# Nanobody mutations against an acyl carrier protein

The target is an acyl carrier protein from Hyphomicrobiales: MSDVSQRLMQLLEKQTGKSFADLDPATEFEAMGIDSFDFIELLFLIEDEFGVEIDYRANDVASRLKRVGDVVAIVEERVAAKDEGMMMGALPAAAS

The starting nanobody, numbered sequentially along the chain: EVQLVESGGGLVQAGGSLRLSCVASGITYPPSLRAWYRQPPGNERDWVATITVVSPYYADSVKGRFTVSRDNAKNTLYLQMNSLEPEDTATYYCWDQEDDIWGQGTLVTVSS

Every structure and binding outcome described here is a computational prediction, not a measurement.

## Y57L and D100E

This variant is a far poorer predicted binder than the starting template. In the template, CDR2's Y57 rests against target S5, and CDR3's D100 forms salt bridges with target K66 and R67. The mutations remove a ring and lengthen an acid, but with no reliable pose, neither can be singled out.

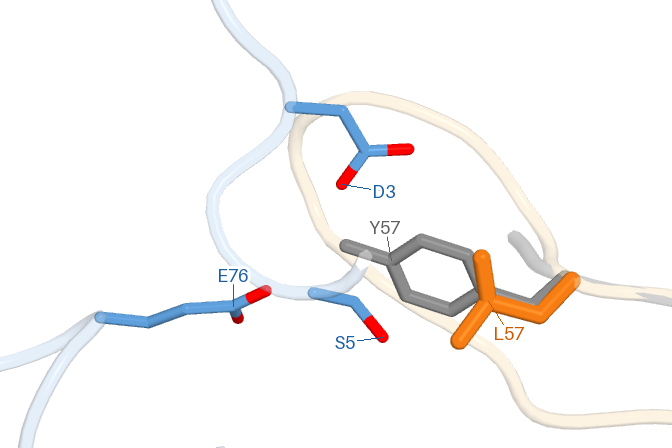
Y57L, laid onto the earlier design's pose near target D3, S5 and E76, with the old side chain gray, the new one orange and the target's residues blue. Only one of the repeated predictions is pictured each time, with dashes for its possible hydrogen bonds; the description keeps to bonds found in a majority of the models.

## T52N and V53G

Predicted binding is greatly reduced by these CDR2 mutations. T52 hydrogen-bonds to target E76 in the template, while V53 only grazes it. Losing two branched side chains may loosen the loop, though the variant's placement is too uncertain to tell.

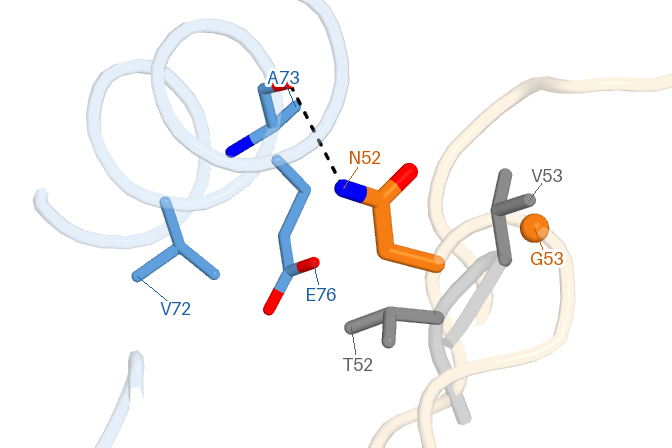
T52N and V53G beside target V72, A73 and E76.

## V53S and Q97T

Computed binding goes down. S53 gains a hydrogen bond to target E77, but the shorter T97 in CDR3 gives up glutamine's packing on target G69 and D70 and its bond to D70. The pose shifts, and although binder S32 picks up D70, binder L33 leaves target V72 and framework Y37 leaves target A26.

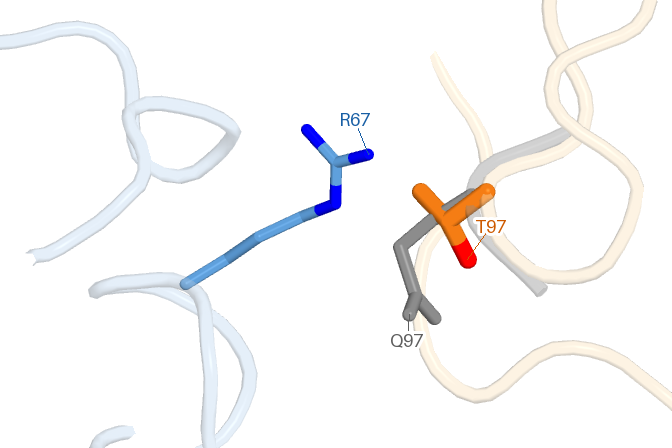
Q97T near target R67, with the old binder laid onto the new pose.

## L33T and Y57H

The variant is expected to be a weaker binder. L33 in CDR1 covers target P25, G69 and V72, whereas T33 merely brushes target A73. In a shifted pose, H57 hydrogen-bonds to target S5 and E76. These polar gains may not repay the lost nonpolar packing.

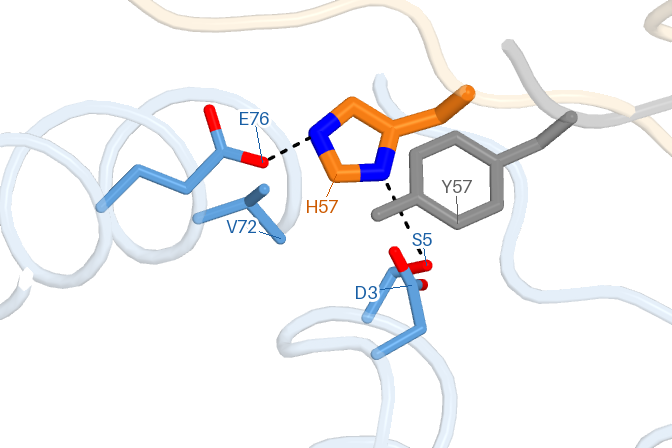
Y57H with target D3, S5, V72 and E76.

## L33R and Y57F

This pair is predicted to bind much worse. No dependable pose emerges. Arginine brings a charge to the nonpolar patch that L33 covers, a plausible cost, but the loss of Y57's hydroxyl is not tested separately.

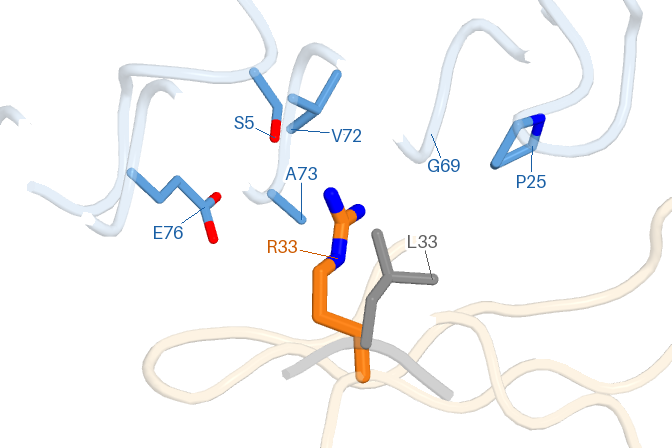
L33R among target S5, P25, G69, V72, A73 and E76.

## L33M and V54T

Predicted binding is essentially unchanged. The flexible M33 keeps target P25 and G69 and trades V72 for A26 and R67, while T54 in CDR2 has less contact with target E76 than valine does. As the pose shifts, binder W47 and T50 gain hydrogen bonds to target D24, and Y37 loses target A26. The exchanges appear to balance, and the template stays.

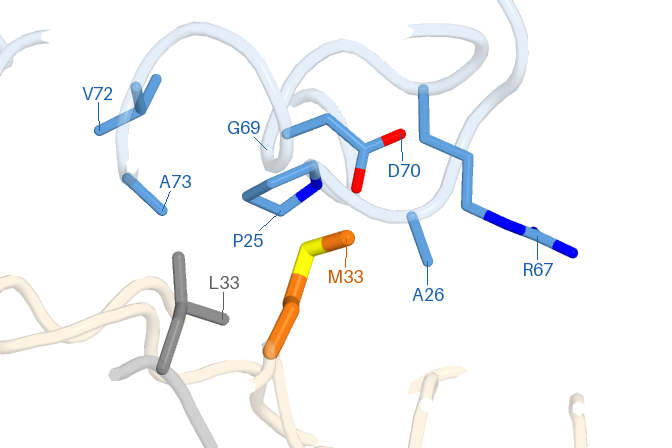
L33M with target P25, A26, R67, G69, D70, V72 and A73.

## L33I and A59F

Computed binding stays about level, so neither mutation is kept. I33 holds target G69 and V72, exchanging P25 for A73. In CDR2, F59 lies against target D22, which alanine hardly reaches. Position 33 seems to tolerate several sizeable nonpolar side chains.

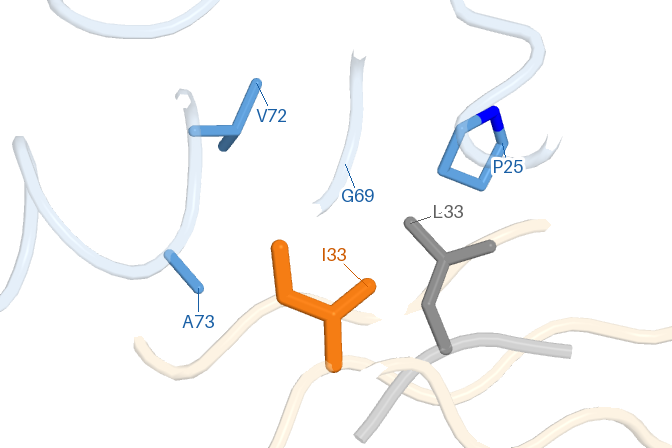
L33I against target P25, G69, V72 and A73.

## W95F and Q97N

These CDR3 mutations make a much poorer predicted binder. The template's W95 spans target P25, A26 and R67, and Q97 reaches target D70. Both replacements are smaller and might fall short, but there is no trustworthy pose to check.

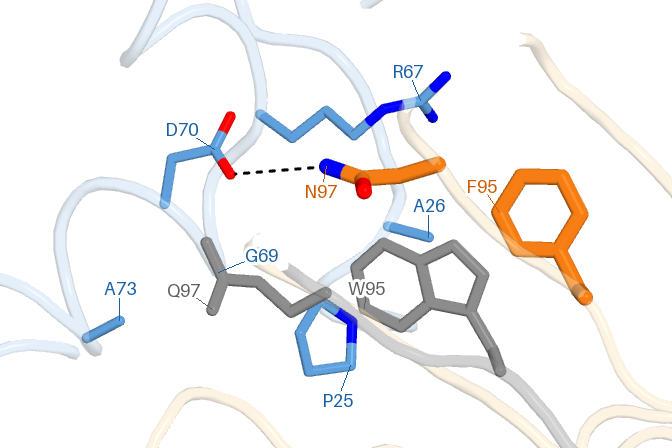
W95F and Q97N near target P25, A26, R67, G69, D70 and A73.

## Y57F and Q97S

Predicted binding is improved, and this variant becomes the template. Without the hydroxyl, F57 moves from target S5 to M9 and P25, nonpolar partners that suit a phenyl ring. S97 scarcely meets target D70, which now bonds to binder S32. In the shifted pose, L33 trades target V72 for A26 and R67, and Y37 loses A26. The ring's new seat may help, though the mutations share the credit. In hindsight, L33R looks the likelier problem in the earlier Y57F variant.

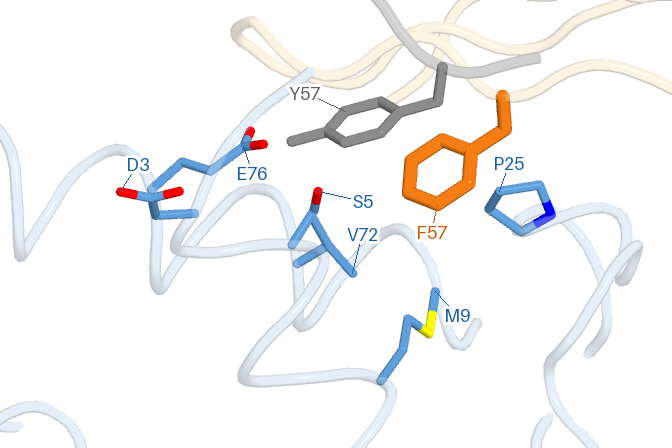
Y57F with target D3, S5, M9, P25, V72 and E76.

## V53L and S55H

Against the new template, computed binding goes down. V53 packs on target A73, E76 and E77, with a backbone hydrogen bond to E76, while L53 retains only A73. Nearby in CDR2, S55 bonds to target S5 and E76, and H55 keeps the S5 bond and leans on target S2. Both positions thus let go of E76, which may explain the decline.

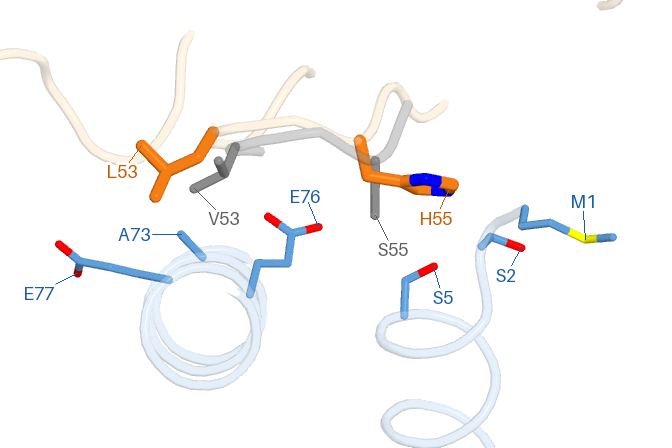
S55H and V53L near target M1, S2, S5, A73, E76 and E77.

## S55H and S97Q

The variant is expected to be a far weaker binder. H55 bonds to target E76 but no longer to S5. The restored Q97 regains target D70 as binder S32 loses it, while T52's bond to E76 and V53's contact with target A73 also disappear. Glutamine may fit poorly in the template's shifted pose, but its effect is not isolated.

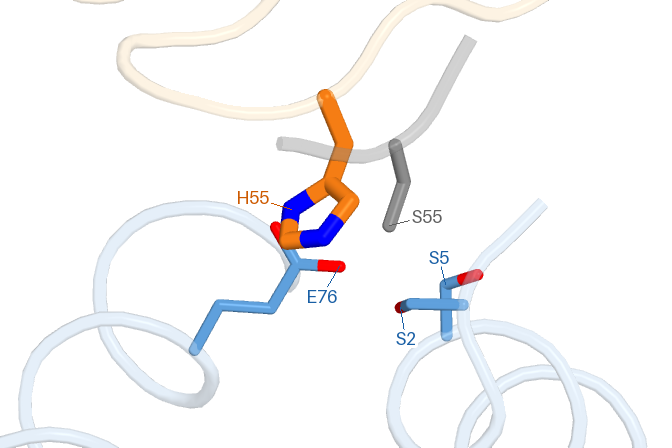
S55H beside target S2, S5 and E76.

## T52V and V53L

This variant is a better predicted binder, and both mutations enter the template. Valine replaces threonine's hydroxyl with a methyl group, giving up the bond to target E76 and extending its packing from target V72 and A73 to P25 and G69. L53 lies on target A73 and E77. Binder S32 loses its bond to target D70, and V54 leaves E76. Fuller coverage of the nonpolar patch probably outweighs these losses.

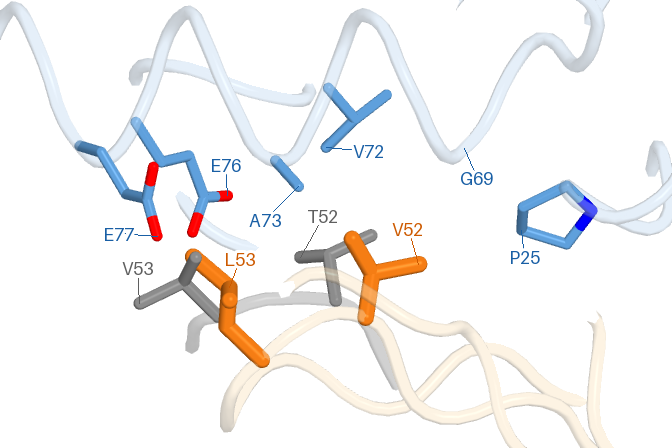
T52V and V53L against target P25, G69, V72, A73, E76 and E77.

## L53F and F57H

Computed binding goes down sharply. F53 adds target E76 to leucine's contacts, while H57 keeps target M1 and P25 but loses M9. A polar ring may suit this greasy spot poorly, or F53 may be too bulky, but the modest contact changes do not explain so large a drop.

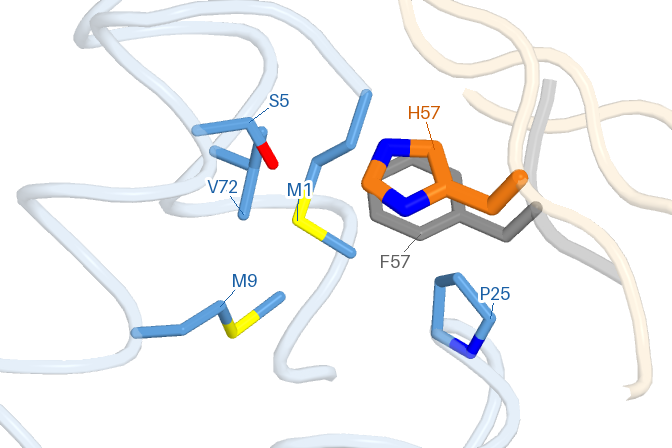
F57H with target M1, S5, M9, P25 and V72.

## P30G and S55H

The variant is predicted to bind better and becomes the template. Position 30 in CDR1 has no persistent target contact as proline or glycine, and H55 packs on target E76 where serine forms a hydrogen bond. The contacts do not account for the gain. Since S55H also appears in two poorer variants, its effect may depend on its neighbours, or the benefit may come from a more flexible CDR1.

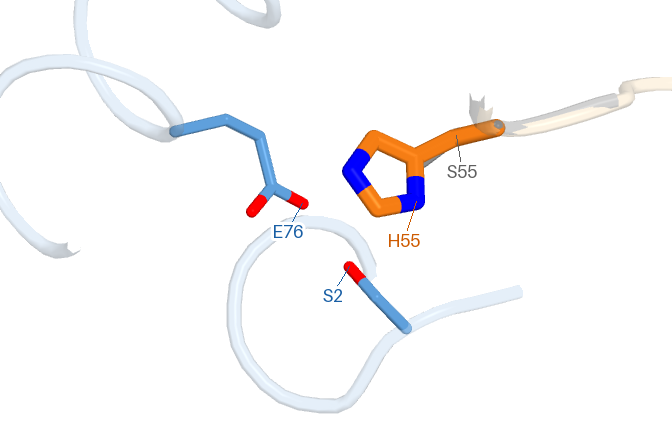
S55H near target S2 and E76.

## L53I and W95Y

Predicted binding is heavily reduced. In the template, L53 sits on target A73 and E77, and W95 on target A26 and R67. The variant cannot be placed with confidence. As with W95F, a smaller ring at 95 accompanies a large loss, though again alongside another mutation.

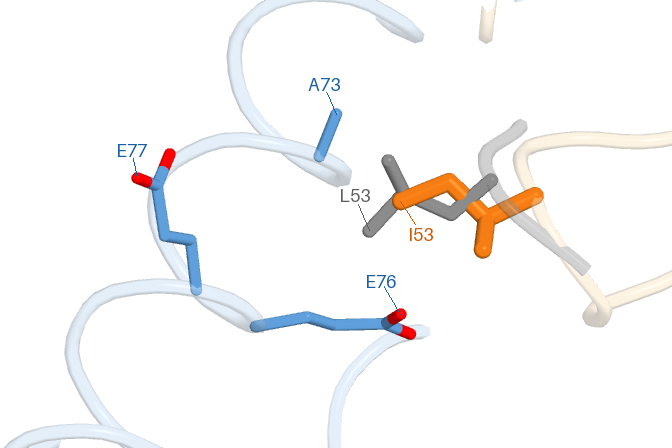
L53I beside target A73, E76 and E77.

## T50F and L53Y

This variant is expected to be a much weaker binder. T50 in CDR2 bonds to target D24 and packs on P25, and phenylalanine cannot make that bond. Two large rings could also crowd the interface, although no credible pose is available to show it.

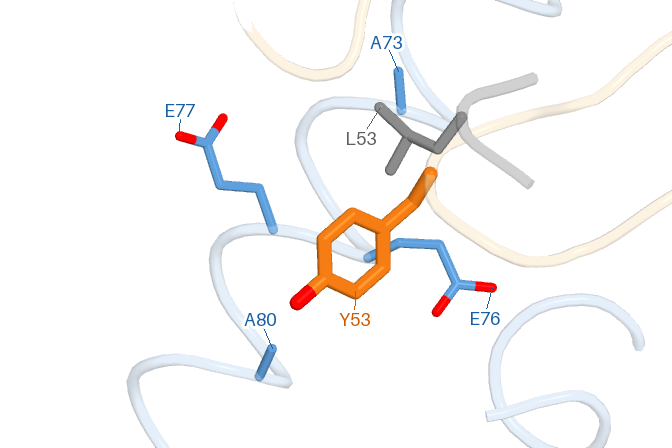
L53Y near target A73, E76, E77 and A80.

## The final design

The best design carries P30G, T52V, V53L, S55H, Y57F and Q97S. It has a confidently modelled interface and is a far better predicted binder than the start.

Its sequence: EVQLVESGGGLVQAGGSLRLSCVASGITYGPSLRAWYRQPPGNERDWVATIVLVHPFYADSVKGRFTVSRDNAKNTLYLQMNSLEPEDTATYYCWDSEDDIWGQGTLVTVSS

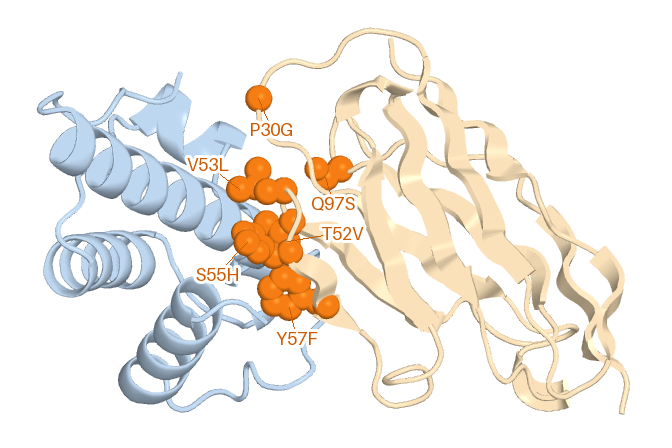
The final complex, with the target pale blue, the binder pale orange and side chains that differ from the start as orange spheres.

## What the target wants

The predictions favor nonpolar coverage of target P25, G69, V72 and A73. Binder V52 spans this patch, flanked by F57 on target M1 and P25, L53 on target A73 and E77, and L33 on target R67 and G69. Methionine or isoleucine also appears acceptable at 33. Tryptophan is favored at 95, over target A26 and R67, and a small serine at 97 suits the final pose.

Polar contacts centre on target D24, which takes hydrogen bonds from binder Y37, W47 and T50. Binder K63 forms a salt bridge with target D22, despite the like charge of binder D60 nearby. H55 rests on target E76, where extra hydrogen bonds do not reliably improve predicted binding.

The predictions disfavor polar or charged residues at 33, histidine or leucine at 57, smaller rings at 95, and aromatics at 50 or 53. Every mutation is tested in a pair, so these preferences for single positions remain inferences.